# Swapping side chains on a minibinder for a Fic/DOC family protein

The target is a Fic/DOC family protein from Clostridia.

Target sequence: MISGSKHRPPEGLFVRELMRDLLEWYKENKAKLHPVELAAVFHHKFTYIHPFVDGNGRVARLLMNLILMKNGYPPAVIKVEDRLEYLEALEKASVKGNLKDFIDFIAGQVEKSLDEYIKILGLQREIPERMNGLEA

Starting minibinder: QDEDFLAFFLSQMPYIFPVEDGDPNLVEDIIKILENNSGSEVNIILAIIKALVNDDDDDGGDGSGDFRFYDGDDDDLEEELKELIQALLQ

Modelled complex:
């Protein structure tokens, strides 16, 4: 990844090469990383490359959720009230190279979606007994 | 099998892009893409990406409204996107 380059390479070639690097990174890491981490890091790398003039965040969210759901997870949904935290974590990842807050944020959103799925599945039925199965 | 996954993924699009993001046309556009496309899963996802980049994006509101890579030299970028989508679907 070439960070902070101000030279004027051919834009198509520069973006193409970075997108190629992203594809190779994905192939190398898809079996090594937890799917939530894989998806979150992919999202950050995609927005960092910034291949479009506009819409990069929405495309990154689309592709991140494709990764999550391909791996059996519910989507990470980012609502208006989540937007500030999302953007701050993403900016910290880009500026400081510290993706931990962004990964944790995405994991939290996946958990919220899982809780909503559990509610829907149990909606006309009793909530499962408390998580008491942890006493093993 | 793969067709079941794509259908389920696409059914979650309203949750992924809620109306509260302020773009109800996006959901309508996605539905239209689904109705009008008999292509491969890759081409359906690509069509959705094209719809996403053609609308204003709240996260990228700094843009000039031009698709620098998509408008000028987009054939090569589209090919890279197709390969990426294919890998994500595997």
């Amino acid at each position: 990844m070439i960070s902070g380059s101000k030279h004027r390479p051919p834009e198509g070639l520069f973006v193409r090469e970075l997108m190629r690097d992203l594809l190779e990174w994905y192939k190398e890491n898809k079996a090594k990383l937890h799917p939530v981490e894989l998806a979150a890091v992919f999202h950050h790398k995609f927005t960092y490359i910034h291949p479009f003039v506009d819409g990069n965040g929405r495309v990154a969210r689309l592709l991140m959720n494709l990764i999550l759901m391909k791996n059996g997870y519910p989507p990470a949904v980012i609502k208006v009230e989540d937007r500030l935290e999302y953007l701050e974590a993403l900016e910290k990842a880009s500026v400081k190279g510290n993706l931990k807050d962004f990964i944790d944020f995405i994991a939290g959103q996946v958990e919220k979606s899982l809780d909503e799925y559990i509610k829907i599945l149990g909606l006309q039925r009793e909530i499962p007994e408390r998580m008491n199965g942890l006493e093993a | 099998q793969d067709e079941d996954f794509l259908a389920f993924f696409l059914s979650q699009m309203p949750y992924i892009f809620p109306v509260e993001d302020g773009d109800p046309n996006l959901v309508e556009d996605i539905i239209k893409i689904l109705e009008n496309n008999s292509g491969s899963e890759v081409n359906i996802i690509l069509a959705i990406i094209k719809a996403l980049v053609n609308d204003d994006d709240d996260d990228g509101g700094d843009g000039s409204g031009d698709f620098r890579f998509y408008d000028g030299d987009d054939d090569d970028l589209e090919e890279e996107l197709k390969e990426l989508i294919q890998a994500l679907l595997q």

Every structure and binding effect here is a computer prediction, not a measurement.

## Trial 1

With D57R+D66F+A87G, predicted binding is unchanged. Reversing the charge at binder position 57 removes a salt bridge to target R58, and binder G87 only grazes target Y26, where alanine rested. The new F66 may compensate by lying against target F52 and pairing backbones with target V53. The starting design remains the template, the best so far, on which each trial is built.

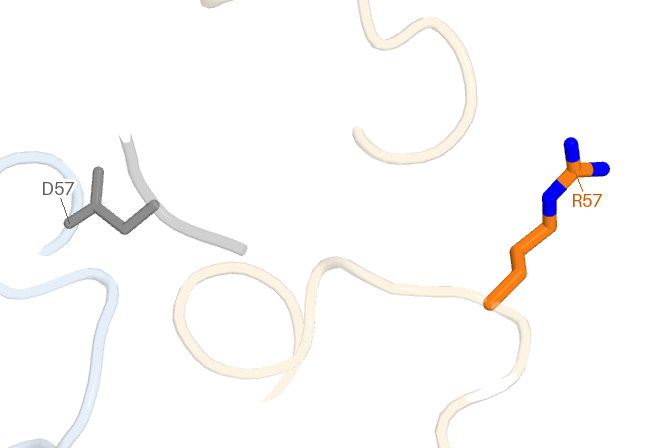
D57R, with the old side chain gray and the new one orange; target residues, blue in close-ups, are too distant to be drawn here. Dashes in these pictures mark polar contacts in a single prediction; the text goes by what most predictions agree on, which may be fewer bonds.

## Trial 2

D59S+F69Y+Y70R comes out level in the prediction and is not kept. The binder's ring at 69 shifts from target P51 to F52. Binder Y70 has no lasting partner, whereas arginine reaches target P9 and hydrogen-bonds to the target backbone at I49. These added loop contacts bring no evident advantage.

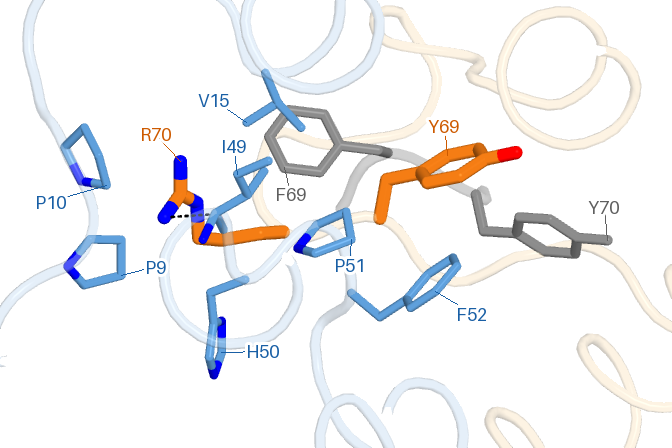
Y70R and F69Y near target P9, I49, P51 and F52.

## Trial 3

The swaps E20L+L26I+R68K are predicted to be harmless, and the template stays. Binder E20 only brushes target V80, while leucine settles against target R61 and I78. Binder K68 keeps arginine's contact with target V53 and adds a backbone hydrogen bond, and position 26 lies off the interface. Binder D55 loses its hydrogen bond to target R58, perhaps offsetting the gains.

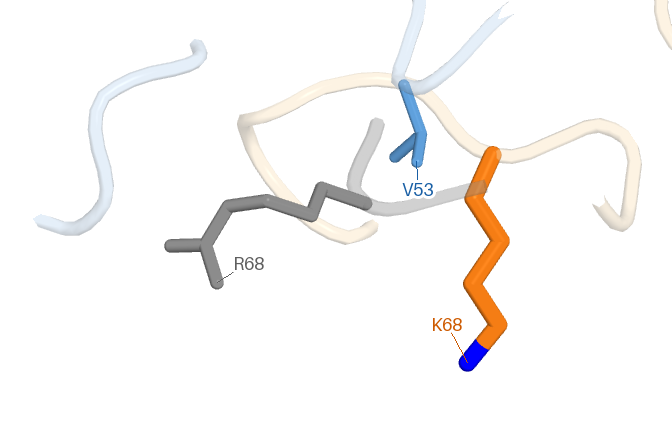
R68K beside target V53.

## Trial 4

F5I+Y70I+E80H leaves predicted binding unchanged, so nothing is carried forward. Binder F5 covers target L66, M69 and K70, but isoleucine scarcely reaches M69. Binder H80 still lies along target R16 and R20, without glutamate's salt bridges. New loop contacts may balance these losses, as binder I70 meets target P51 and binder F67 meets target F52.

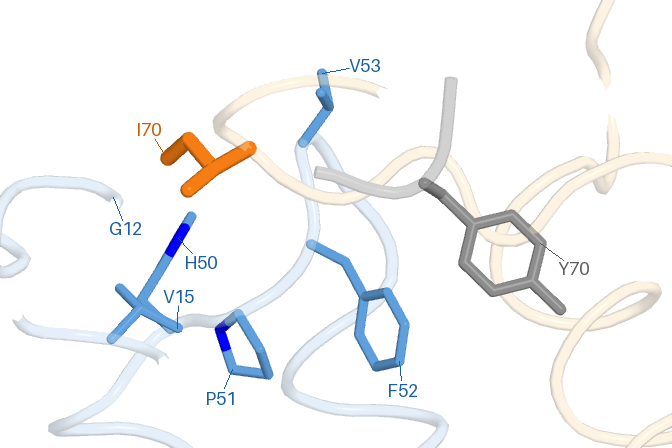
Y70I with target H50, P51, F52 and V53.

## Trial 5

With A7L+V53A+D76E, predicted binding is improved, and this design becomes the template. Binder D76 merely rests against target R16, while glutamate, a methylene longer, forms a salt bridge with it. Alanine at binder position 53 keeps valine's contact with target F52, and its smaller size may make room for binder F67, which now touches that ring too. Binder position 7 stays clear of the target. Both the longer acid and the repacking are plausible causes, but neither is tested alone.

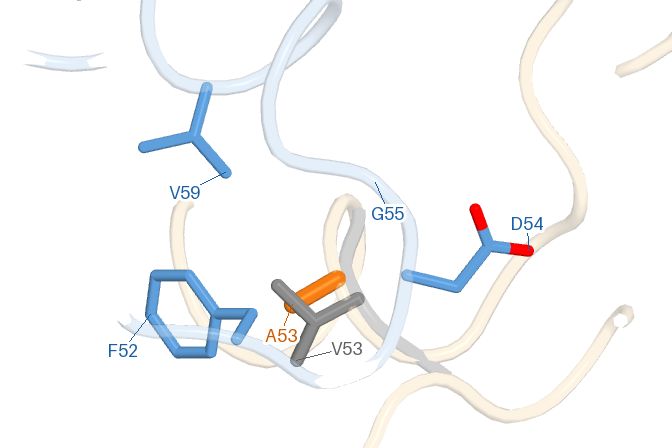
The binder's V53A swap among target F52, D54, G55 and V59.

## Trial 6

I49V+S64D+Y70R is predicted to be harmless, and the template is retained. Valine at binder position 49 reaches target F52 and V59 as isoleucine does, so a slightly smaller hydrophobe seems sufficient. Binder position 64 loses a faint contact with target V53. At 70, the binder trades tyrosine's contact with target G12 and L13 for hydrogen bonds to the target backbone at P10, H50 and P51, apparently an even exchange.

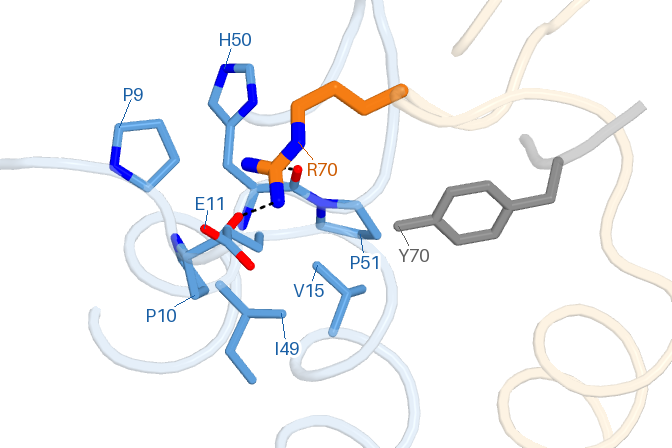
Y70R alongside target P10, H50 and P51.

## Trial 7

Predicted binding is unchanged by D59Q+S64R+L77M, and these swaps are dropped. Binder L77 sits against target M19, whereas methionine lies against target V15 and R16, so one nonpolar side chain replaces another with different neighbours. In the binder's loop, Q59 stays free and R64 only skims target D54.

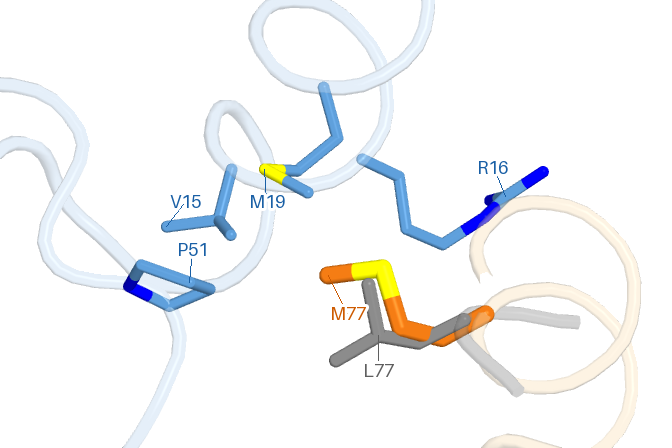
L77M near target V15, R16 and M19.

## Trial 8

F5L+Q12R+D58Y comes out behind in the prediction and is discarded. Binder L5 keeps just a trace of phenylalanine's contact with the target's L66, M69 and K70 patch. Binder R12 loses both glutamine's contact with target M69 and its hydrogen bond to target Y117, while position 58 remains unengaged. The loosened first helix is the likely cause. Since F5I is tolerated in trial 4, losing the ring may not be enough by itself.

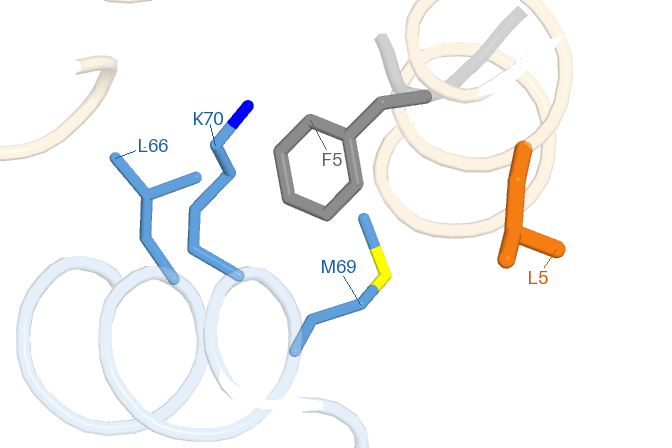
F5L opposite target L66, M69 and K70.

## Trial 9

The combination M13Q+D57S+D58N is predicted to be harmful, so the template stands. Neither loop position holds the target before or after. Binder Q13 touches target L62 as methionine does, but places a polar amide against a hydrocarbon side chain, which probably costs more in lost hydration than it returns. Binder E20 also slips off target V80, so the blame is uncertain.

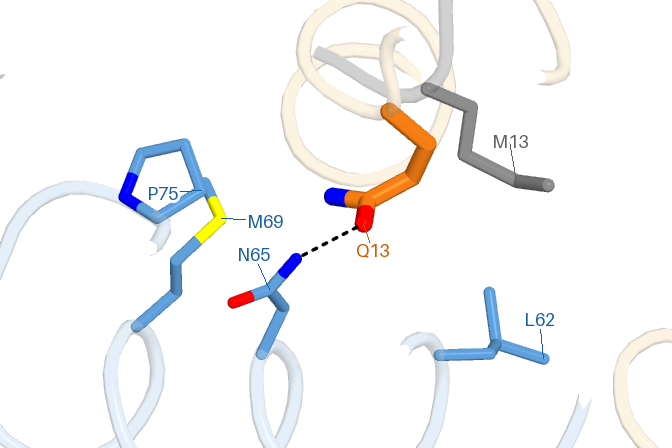
M13Q with target L62, N65, M69 and P75.

## Trial 10

After F8I+Y15V+D66A, predicted binding is unchanged, as is the template. Binder I8 retains little of phenylalanine's contact with target M69, and binder V15, like the tyrosine, only brushes target V77. Binder position 66 loses its backbone hydrogen bond to target V53, while binder F69 gains contact with target F52. The lost interactions appear peripheral or replaceable.

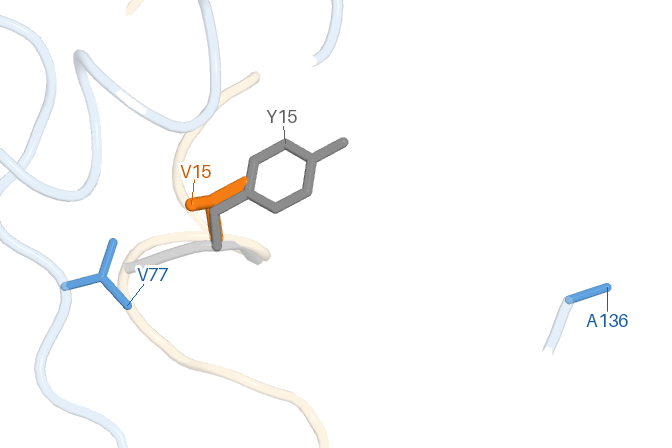
Y15V near target V77 and A136.

## Trial 11

E76K+E83D+Q90N ties with the template in the prediction and is not adopted. Lysine at binder position 76 gives up the salt bridge and hardly meets target R16, as expected of like charges. Binder positions 83 and 90 remain at the margin of the site. That the bridge can go without evident cost cautions against crediting it alone for trial 5.

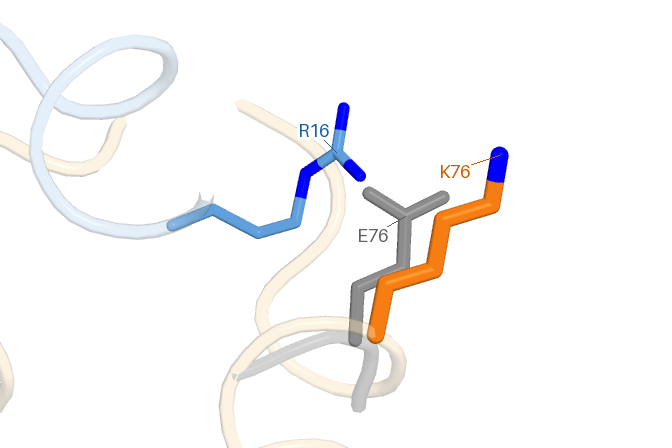
E76K beside target R16.

## Trial 12

With Y15G+S64D+Y70R, predicted binding is reduced, and the template is kept. Binder R70 again exchanges tyrosine's contacts for hydrogen bonds to the target backbone. Both loop swaps are tolerated in trial 6, so suspicion falls on Y15G. Tyrosine, valine and glycine at this binder position all make only slight contact with target V77, which explains little. Glycine may instead destabilize the first helix, consistent with binder Q12 losing its hydrogen bond to target Y117.

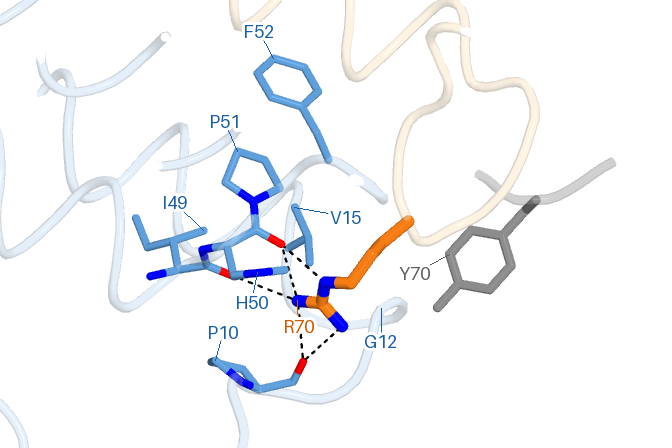
Y70R among target I49, H50, P51 and F52.

## Trial 13

The swaps D58T+Y70G+E80Q are predicted to be harmless but do not replace the template. Binder G70 gives up tyrosine's contact with target G12 and L13, and position 58 stays free. Binder Q80 loses the salt bridge to target R20 but hydrogen-bonds to the backbone of target R16. Binder D73 now pairs with that arginine's charge, suggesting that nearby acids can share the work on this basic patch.

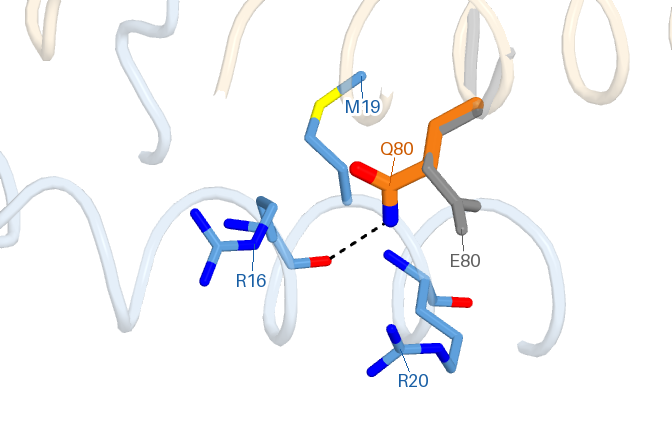
E80Q facing target R16, M19 and R20.

## Trial 14

D2A+F5M+D56G falls behind the template in the prediction and is set aside. Binder A2 cannot make aspartate's salt bridge to target K70, and binder M5 fails to settle on the patch that phenylalanine covers. Binder Q12 also parts from target M69 and Y117. D56G removes only a glancing contact with target R58, so the first helix again looks the likelier source of the loss.

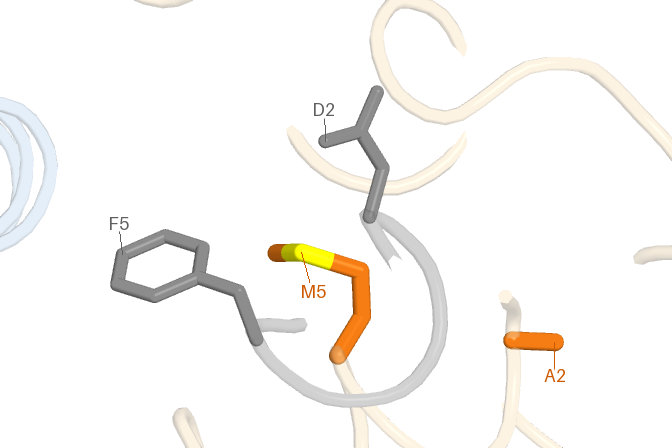
F5M and D2A, with no target residue near enough to be drawn.

## Trial 15

P18A+L77D+I85L comes out ahead in the prediction and becomes the template. Binder position 77 exchanges leucine's contact with target M19 for an aspartate salt bridge to target R16. Binder A18 loses proline's light touch on target V77 and I78, but removing a proline may let the helix relax, and binder V19 now lies against target V77 and K79. Binder L85 just reaches target L63, which isoleucine does not. The share of each swap is unresolved.

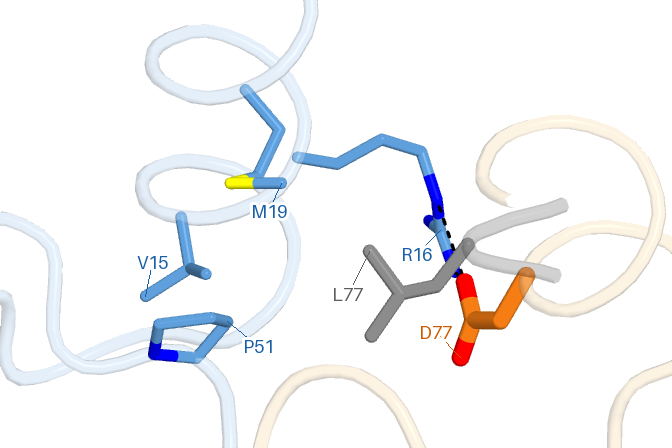
L77D with target V15, R16 and M19.

## Trial 16

With F17G+G22E+D71A, predicted binding is greatly reduced, and the swaps are rejected. Binder F17 lies across target R58 and L62, whereas glycine leaves only a faint contact with target R61. Binder positions 22 and 71 have no stable partner in either form. F17G is therefore the likeliest cause, since it removes a large nonpolar surface and puts a flexible residue in a helix, though it is not tested alone.

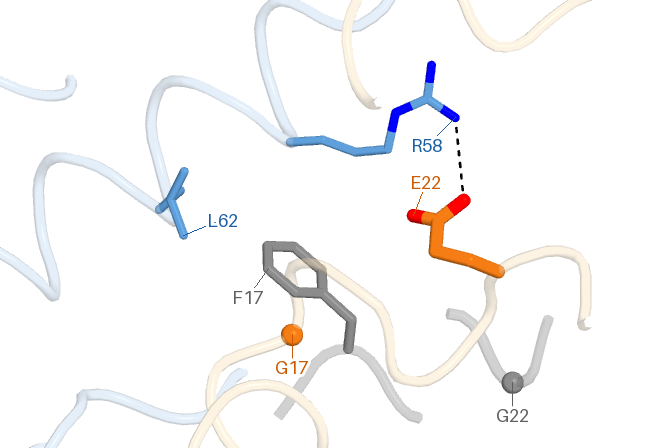
F17G and G22E, with target R58 and L62.

## The resulting design and what the target wants

The best design overall comes from trial 15 and is predicted to bind better than the start, with a confidently modelled interface. It carries A7L+V53A+D76E together with P18A+L77D+I85L.

Final sequence: QDEDFLLFFLSQMPYIFAVEDGDPNLVEDIIKILENNSGSEVNIILAIIKALANDDDDDGGDGSGDFRFYDGDDDEDEEELKELLQALLQ

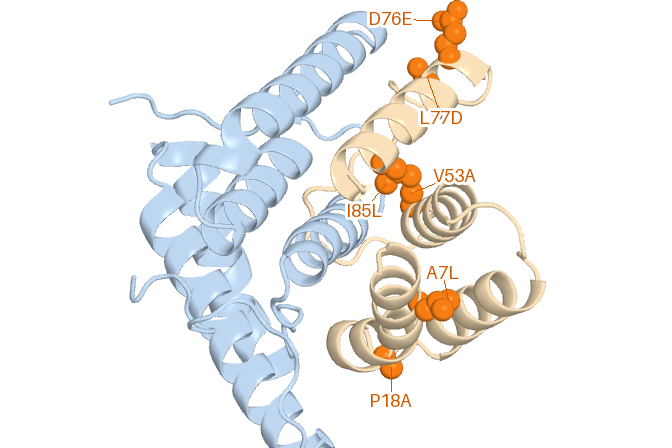
The whole final complex, with the target pale blue, the binder pale orange and side chains that differ from the start as orange spheres.

The predictions favor large nonpolar side chains along the binder's first helix, where F5, F9, M13 and F17 cover the target surface around L62, L66 and M69. They also favor glutamine at binder position 12, since every trial that loses its hydrogen bond to target Y117 comes out behind. Binder L52, L84 and L88 extend the hydrophobic interface, although they, like F9, are never varied.

Around target F52, modest nonpolar side chains suffice at binder positions 49 and 53, alongside the ring of binder F67. The target's arginines suit acidic partners: in the final model, binder D74, D77 and E80 pair with target R16, binder E80 also with target R20, and binder E20 and D21 with target R61. Individual salt bridges often appear replaceable.

The changes to avoid, judging from grouped swaps, are glycine in the first helix, especially at 17, a polar residue at 13, and losing F5 together with its neighbours' polar contacts. Adding contacts through the binder's long loop brings no predicted gain in the trials that change it. The predictions favor an intact hydrophobic helix face, with acids placed within reach of the target's arginines.